User: The target is a GAF domain-containing protein from an unclassified Variovorax.

Target sequence: MGLPRTLQTLSSILDAEGPSNGLAFLNEGVLHRYSAIYRLSGLTLKNVLLHDKAGKLRPEYLAAIPFDSSYCQFVVRDGQFRTDNSAADTRLRGYSYPSIALSYHSVPILNPSGEIWGTLSHFDTAALPLPDDEFALLKGAAPLLASFLVEP

Starting nanobody, numbered sequentially along the chain: QVQLQESGGGLVQAGGSLRLSCAASGTLRIVFLMGWYRQAPGKERELVAGISSGGRTDYADSVKGRFTISRDNAKNTVYLQMNSLKPEDTAVYYCAVEILSLRRVGKSNIYWGQGTQVTVSS

Predicted structure:
Amino acid sequence: MGLPRTLQTLSSILDAEGPSNGLAFLNEGVLHRYSAIYRLSGLTLKNVLLHDKAGKLRPEYLAAIPFDSSYCQFVVRDGQFRTDNSAADTRLRGYSYPSIALSYHSVPILNPSGEIWGTLSHFDTAALPLPDDEFALLKGAAPLLASFLVEP
Amino acid sequence: QVQLQESGGGLVQAGGSLRLSCAASGTLRIVFLMGWYRQAPGKERELVAGISSGGRTDYADSVKGRFTISRDNAKNTVYLQMNSLKPEDTAVYYCAVEILSLRRVGKSNIYWGQGTQVTVSS
């Protein structure tokens, strides 16, 4: 019997235990191996936090990702981005993206001026769906995490 | 704002070649997609070729093997090399540039050039 999957529960975890444990809570409810926070610094996505369900050391290729070969391009263009299987996603034809991550569901983290600071995502090398309720939780989670990560 | 400067059109005999260029200038944050469209008299505007910031290309079937798109990211300029031109290629060619906004996520703008005439005589 897990904790309720609500923003109130997430907020309590963030206040008591910090953003790493908040990210772990978000990951517990989904099949995806990774949940991550990336910061857009210049034109590079730099990993700020990673939860790995398998508990392994972060692979080097997840440490930094160029913007123009990242899924963040589509988050910026569309306001969010979801794919259960990028290999089968015809919307991605003609674009560069990290094809090793077949599933990716992400929302922007914004600074107080409304400019993109980074992304909050669930992703996996396997093709996996994300339930709509968990994506809604992810969308609500981004501003809560922003208050811990983004300087005023 | 964003300005597009197109060049390279003109009159050419069938079988000939032309090279179009389009330089984007102004407030350029992230130039995401650059491309060329064309519109012949009485027809709808159609995609000719596109190239993403990462260099992936897409071509209309009617120009594959004859046209090559490329871009210079440092100059924010896109080029269309048109070989083996046919009278059916006669059209006004428009440069198009999509620019992403980091300030307003979920909003992007497509900017269009004024168009350059390409006429291929038989």
């Amino acid at each position: 019997m897990g904790l309720p999957r609500t923003l109130q529960t997430l907020s309590s975890i963030l206040d008591a235990e910090g953003p790493s444990n908040g990210l772990a809570f978000l990951n517990e409810g989904v099949l995806h191996r990774y949940s991550a926070i990336y910061r857009l610094s210049g034109l590079t996505l730099k990993n700020v936090l990673l939860h790995d369900k398998a508990g392994k050391l972060r692979p080097e290729y997840l440490a930094a990702i160029p913007f123009d070969s990242s899924y963040c391009q589509f988050v910026v263009r569309d306001g969010q981005f979801r794919t259960d299987n990028s290999a089968a996603d015809t919307r991605l034809r003609g674009y560069s993206y990290p094809s090793i991550a077949l599933s990716y569901h992400s929302v922007p983290i914004l600074n107080p001026s409304g400019e993109i600071w980074g992304t909050l995502s669930h992703f996996d090398t396997a093709a996996l769906p994300l339930p709509d309720d968990e994506f809604a939780l992810l969308k609500g989670a981004a501003p809560l995490l922003a208050s811990f990560l983004v300087e005023p | 704002q964003v300005q597009l400067q197109e060049s390279g059109g003109g009159l050419v005999q069938a079988g000939g070649s032309l090279r179009l260029s389009c330089a984007a200038s102004g407030t350029l944050r992230i130039v995401f997609l650059m491309g060329w469209y064309r519109q012949a008299p009485g027809k709808e505007r159609e995609l000719v070729a596109g190239i993403s910031s990462g260099g992936r290309t897409d071509y209309a079937d009617s120009v594959k093997g004859r046209f090559t798109i490329s871009r210079d990211n440092a100059k924010n300029t896109v080029y269309l090399q048109m070989n083996s031109l046919k009278p059916e290629d006669t059209a006004v060619y428009y440069c198009a540039v999509e620019i992403l906004s980091l300030r307003r996520v979920g909003k992007s703008n497509i900017y269009w050039g004024q168009g350059t005439q390409v006429t291929v005589s038989s």

Reply: All structures and binding effects discussed here are computed predictions, not measurements.

User: Does the nanobody gain or lose affinity with L102->T/G106->N?

Reply: It is predicted to lose a great deal. In CDR3, L102 rests against target L40, V76 and I116 and forms a backbone hydrogen bond with I116, while G106 forms one with target V76. The variant has no reliable placement on the target. Threonine offers less nonpolar surface, and asparagine may crowd a close backbone approach. The starting design remains the parent sequence.

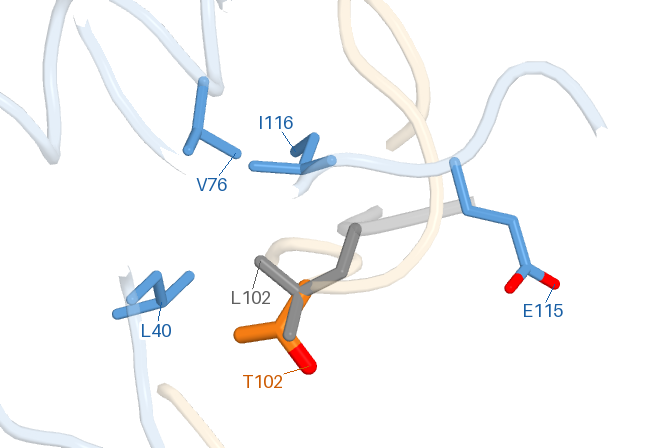
L102->T near target L40, V76, E115 and I116, with the old side chain gray, the new one orange and target residues blue. Each close-up shows one of several predicted models, with close polar atoms joined by dashes; a bond that most other predictions lack is treated as absent in the text.

User: How would L100->G/S101->L/L102->F change engagement with the target?

Reply: It sharply weakens predicted engagement, leaving no dependable bound structure. Binder L100 normally lies against target F67, V76 and R77, and glycine removes that side chain. S101 only grazes target V76, while a ring at binder 102 may fit poorly where leucine sat. These effects cannot be separated, and the parent sequence stays.

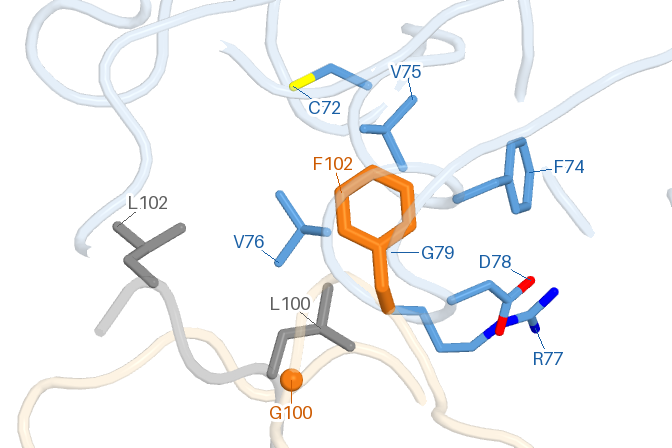
L102->F and L100->G overlaid on the parent's structure, beside target C72 and F74 through G79.

User: Does F32->R/V105->K weaken binding?

Reply: Yes, severely, according to the prediction. F32 in CDR1 meets target Q73, F74 and Y95, and V105 in CDR3 nestles among target V76, G79, P108 and I116. No convincing complex emerges, plausibly because both swaps put positive charges into largely nonpolar surroundings. Neither is kept.

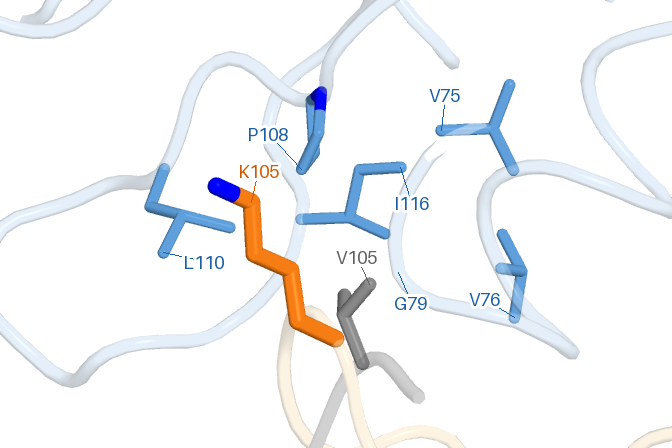
V105->K overlaid on the parent's structure, among target V75, V76, G79, P108, L110 and I116.

User: Is R29->S/I30->V likely to hurt the interaction?

Reply: No, it is predicted to help. In CDR1, position 29 gives up its salt bridge with target E115, and V30 keeps target F67 but loses isoleucine's contact with L43. Meanwhile binder R103 comes to lie against E115. Shortening residue 29 may make room for this other arginine, though neither swap is isolated. This design becomes the parent sequence.

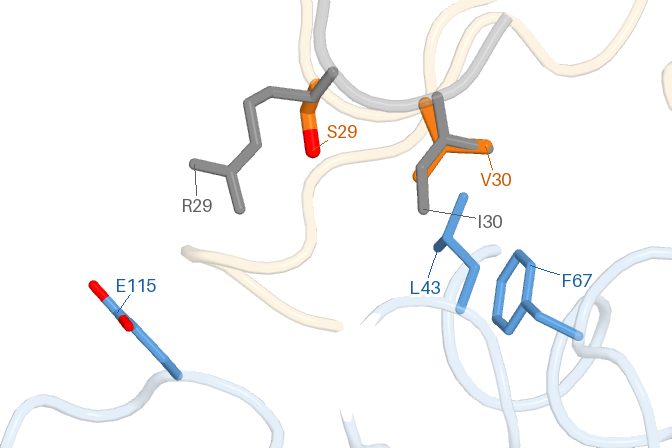
I30->V and R29->S with target L43, F67 and E115.

User: What is the expected effect of S101->R/L102->E?

Reply: It is expected to diminish binding greatly, and the nanobody finds no clear docking position. Binder S101 has little contact to lose, but glutamate brings a charge to where L102 meets target L40, V76 and I116. Shielding that charge from water would probably be costly. The parent sequence is unchanged.

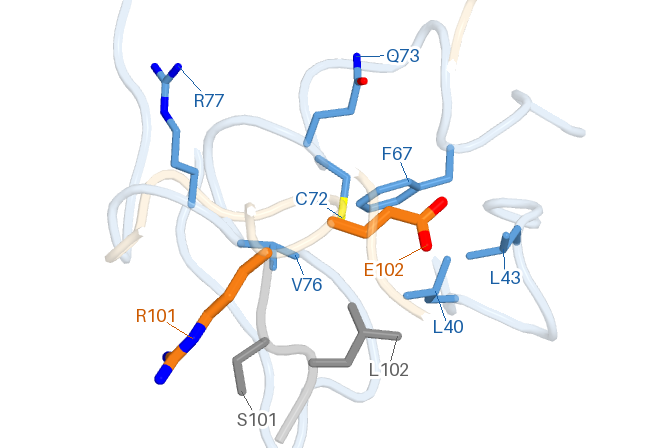
L102->E and S101->R overlaid on the parent's structure, near target L40, L43, F67, V76 and R77.

User: Does L33->F/R56->K gain or lose affinity against the parent sequence?

Reply: It gains predicted affinity. Binder residue 33 only brushes target Y95 before and after, and K56 in CDR2 lies along target G94 and Y95 as arginine did. The difference appears nearby: binder D58 now contacts target R93 and forms a salt bridge with it. That pairing may outweigh the new proximity of the binder's framework K64 to the same positive charge. Both swaps enter the parent sequence.

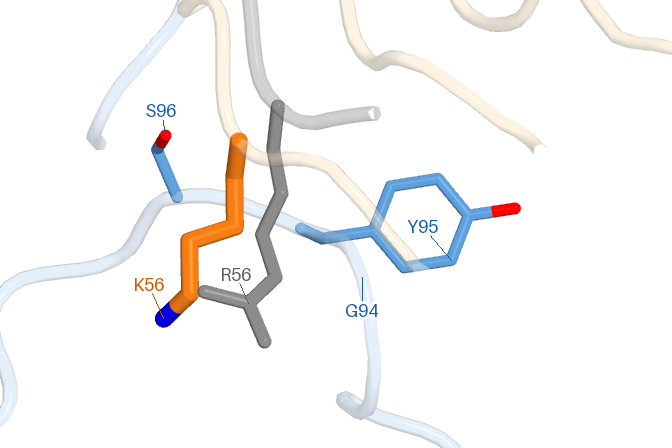
R56->K beside target G94, Y95 and S96.

User: How would F32->Y/G106->W change engagement?

Reply: Predicted engagement becomes much weaker, with no trustworthy bound arrangement. Binder F32 now sits among target Q73, F74, R77 and Y95, where an added hydroxyl might lack room or a partner. Tryptophan at binder 106 could obstruct the backbone hydrogen bond to target V76. Either could be responsible, and both are dropped.

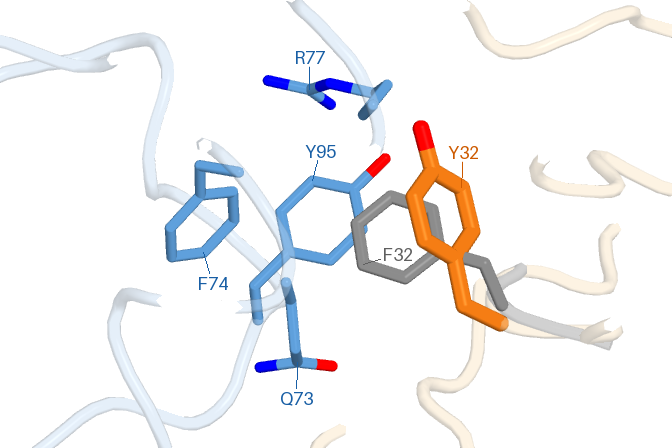
F32->Y overlaid on the parent's structure, with target Q73, F74, R77 and Y95.

User: Does F32->M/L102->M weaken binding?

Reply: Yes, markedly, although the modelled complex still forms. Binder M32 keeps target Q73, F74 and Y95 but loses R77. Binder M102 keeps target F67 and I116 but loses L40, V76 and the backbone bond to I116. Binder L100 picks up target Q73, evidently too little to compensate. Methionine is nonpolar too, so shape seems to matter as well as greasiness. The parent sequence stands.

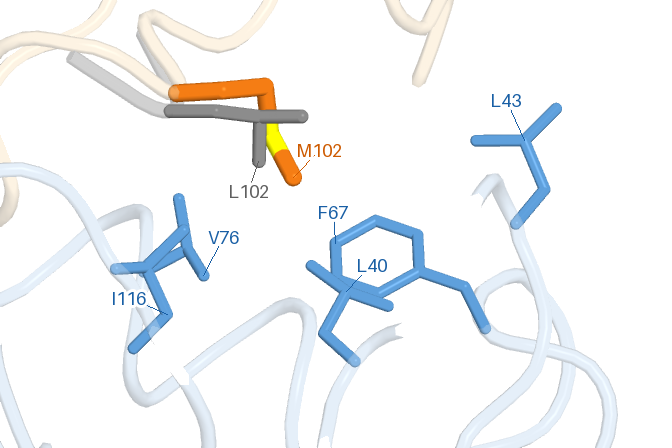
L102->M among target L40, L43, F67, V76 and I116.

User: Is F32->Q/L102->R likely to hurt?

Reply: Yes, it is predicted to hurt badly, and no binding mode is well supported. Glutamine removes the binder's ring from beside target F74 and Y95, while arginine brings a long, charged side chain to target L40, F67, V76 and I116. Both probably suit these nonpolar surfaces poorly, and neither carries forward.

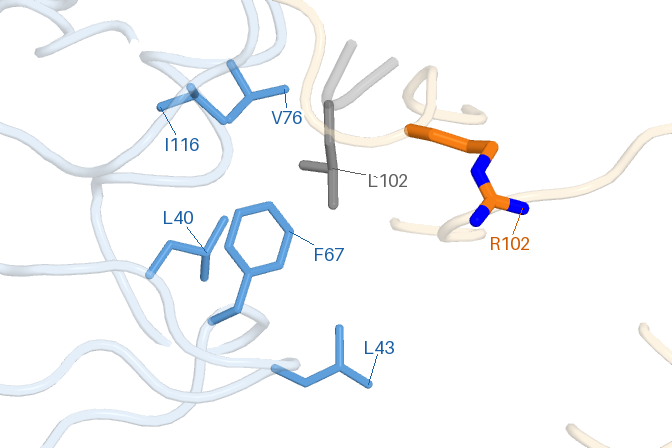
L102->R with target L40, L43, F67, V76 and I116.

User: What should I expect from F33->Y/G106->A?

Reply: Expect a steep drop in binding, with the nanobody's position left uncertain. Binder F33 hardly reaches target Y95, while G106 bonds to the backbone of target V76. Every design replacing G106 so far fares poorly, suggesting that even a methyl group is unwelcome, though another swap always accompanies it. The parent sequence is retained.

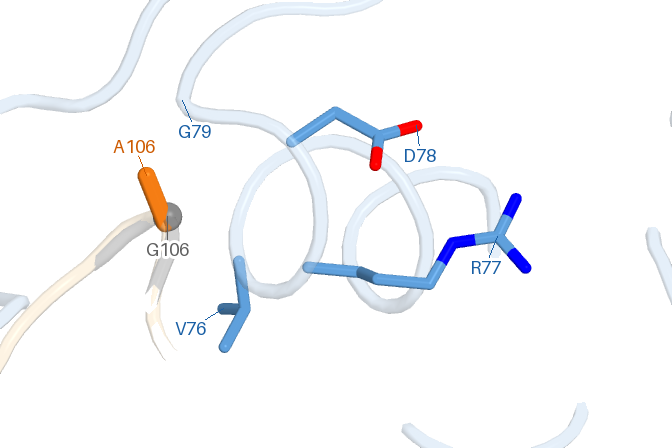
G106->A beside target V76, R77, D78 and G79.

User: Does I99->E/S101->N/K107->I gain or lose affinity?

Reply: It gains affinity in the prediction. All three positions are in CDR3. Residue 99 has no persistent target contact either way, 101 still skims target V76, and 107 still skims target V76 and R77. The contacts do not explain the gain. All three swaps join the parent sequence.

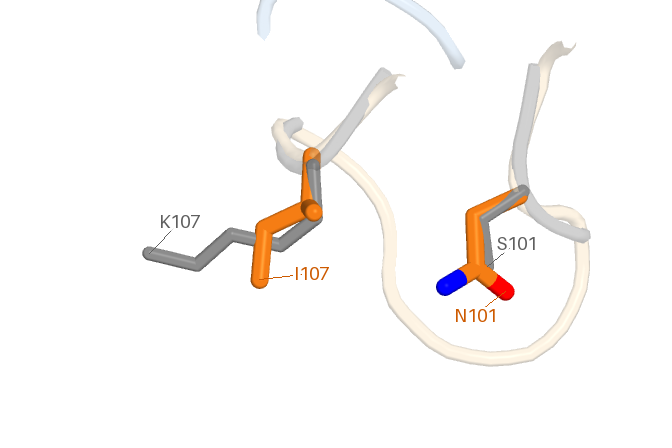
K107->I and S101->N, with no target residue close enough to be drawn.

User: How would F32->R/K56->L/T57->N change engagement?

Reply: It weakens predicted engagement drastically, yielding no credible complex. Binder F32 and K56 both touch target Y95, with K56 also against G94, whereas binder T57 makes only glancing contact with G94. Losing the ring at 32 is a likely contributor, given the other designs that replace it, but the CDR2 swaps may matter too. None is adopted.

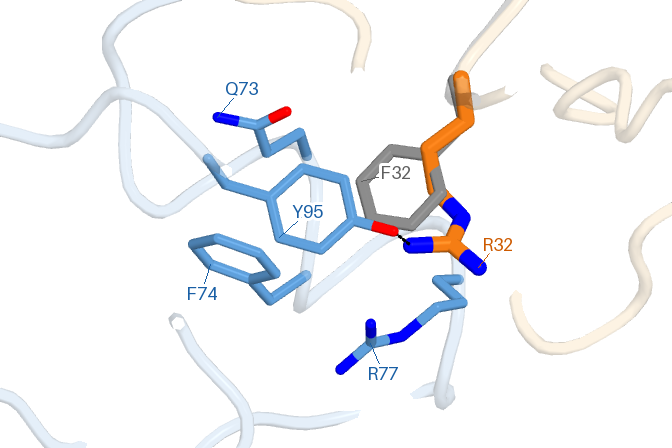
F32->R near target Q73, F74, R77 and Y95.

User: Does T57->G/D58->R/L102->I weaken binding?

Reply: Yes, the modelled complex persists but is far poorer. Binder G57 loses threonine's faint touch on target G94. Binder R58 still meets G94, but trades the salt bridge with target R93 for a hydrogen bond to its backbone, bringing like charges together. Binder I102 retains only target V76, losing L40, F67 and I116 along with the backbone bond, and binder V105 loses target L110. Isoleucine branches closer to the backbone than leucine, which may spoil the fit. The parent sequence stays.

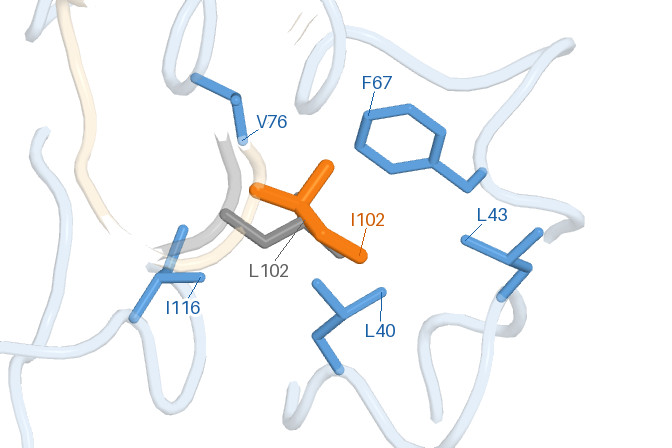
L102->I with target L40, L43, F67, V76 and I116.

User: Is L100->I/L102->Y/G106->P likely to hurt the interaction?

Reply: Yes, heavily, in a prediction that cannot place the nanobody with any certainty. The swaps reshape both binder leucines that cover target F67 and V76. Proline also lacks a backbone NH and restricts the loop, which could disrupt the hydrogen bond from binder 106 to V76. All three are discarded.

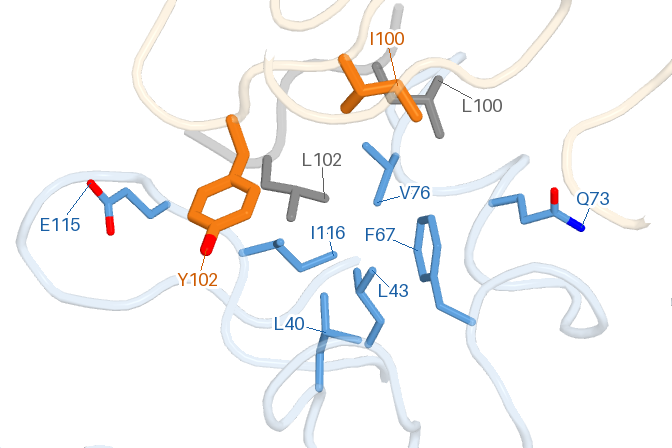
L102->Y and L100->I overlaid on the parent's structure, near target L40, F67, Q73, V76 and I116.

User: What is the expected effect of Y59->H/V105->T?

Reply: It is expected to diminish binding substantially, with no well-defined complex. Binder Y59 bonds to target R93 through its own backbone, so histidine's effect is hard to read. Binder V105 is surrounded by target V76, G79, P108, L110 and I116. Threonine has a similar shape, but its hydroxyl may find no partner there. The parent sequence holds.

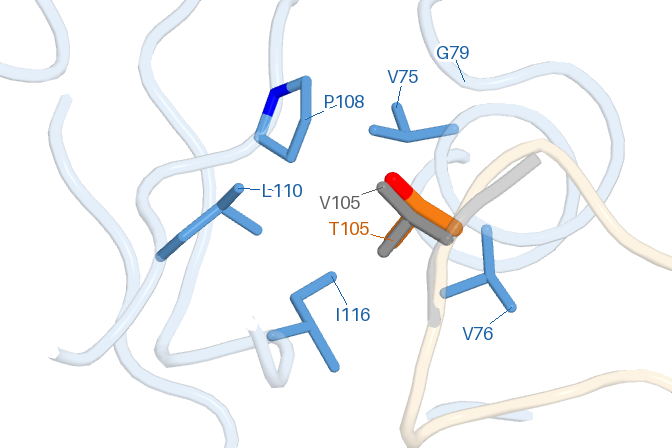
V105->T among target V75, V76, G79, P108, L110 and I116.

User: Does F32->P/N101->D gain or lose affinity?

Reply: It loses much of its predicted affinity. Binder P32 keeps only target Y95, giving up Q73, F74 and R77, while D101 remains marginal to target V76. Binder F33 moves against target G94 and Y95 as binder K56 loses both, and binder S52 now bonds to G94 through its own backbone. This rearrangement apparently cannot replace the missing ring, and the swaps are not kept.

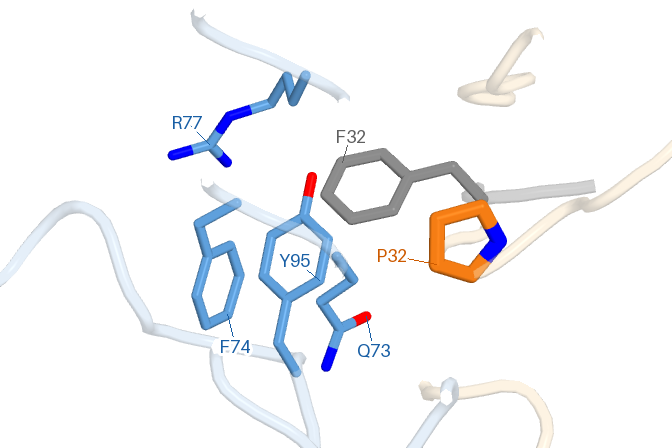
F32->P with target Q73, F74, R77 and Y95.

User: Which design comes out best overall?

Reply: The one carrying R29->S/I30->V/L33->F/R56->K/I99->E/S101->N/K107->I. It is predicted to bind far better than the start, with a confidently modelled interface.

Its sequence is: QVQLQESGGGLVQAGGSLRLSCAASGTLSVVFFMGWYRQAPGKERELVAGISSGGKTDYADSVKGRFTISRDNAKNTVYLQMNSLKPEDTAVYYCAVEELNLRRVGISNIYWGQGTQVTVSS

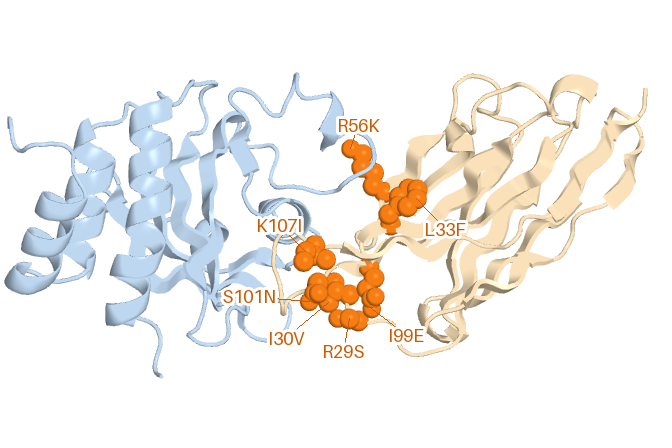
The whole final complex, with the target pale blue, the binder pale orange and side chains that differ from the start as orange spheres.

User: What does this target want from a binder?

Reply: The predictions favor a closely fitted nonpolar core. In CDR3, that means L100 against target F67, V76 and R77, L102 against target L40, F67, V76 and I116, and V105 among target V76, G79, P108, L110 and I116. Backbone hydrogen bonds join binder L102 to target I116 and binder G106 to target V76. In CDR1, F32 supplies a ring for target Q73, F74, R77 and Y95, and V30 adds contact with target F67.

Around that core, they favor complementary charges, with binder D58 opposite target R93 and binder R103 opposite target E115. Binder S52 and Y59 hydrogen-bond to target G94 and R93 respectively, and binder K56 lies along target G94 and Y95.

The predicted gains come from swaps around the edges. The things to avoid are charge or polarity in the core, reshaping F32, L100 or L102 even conservatively, and any side chain at binder 106. Since every design combines swaps, these preferences are inferred from the overall pattern, most firmly for F32 and L102.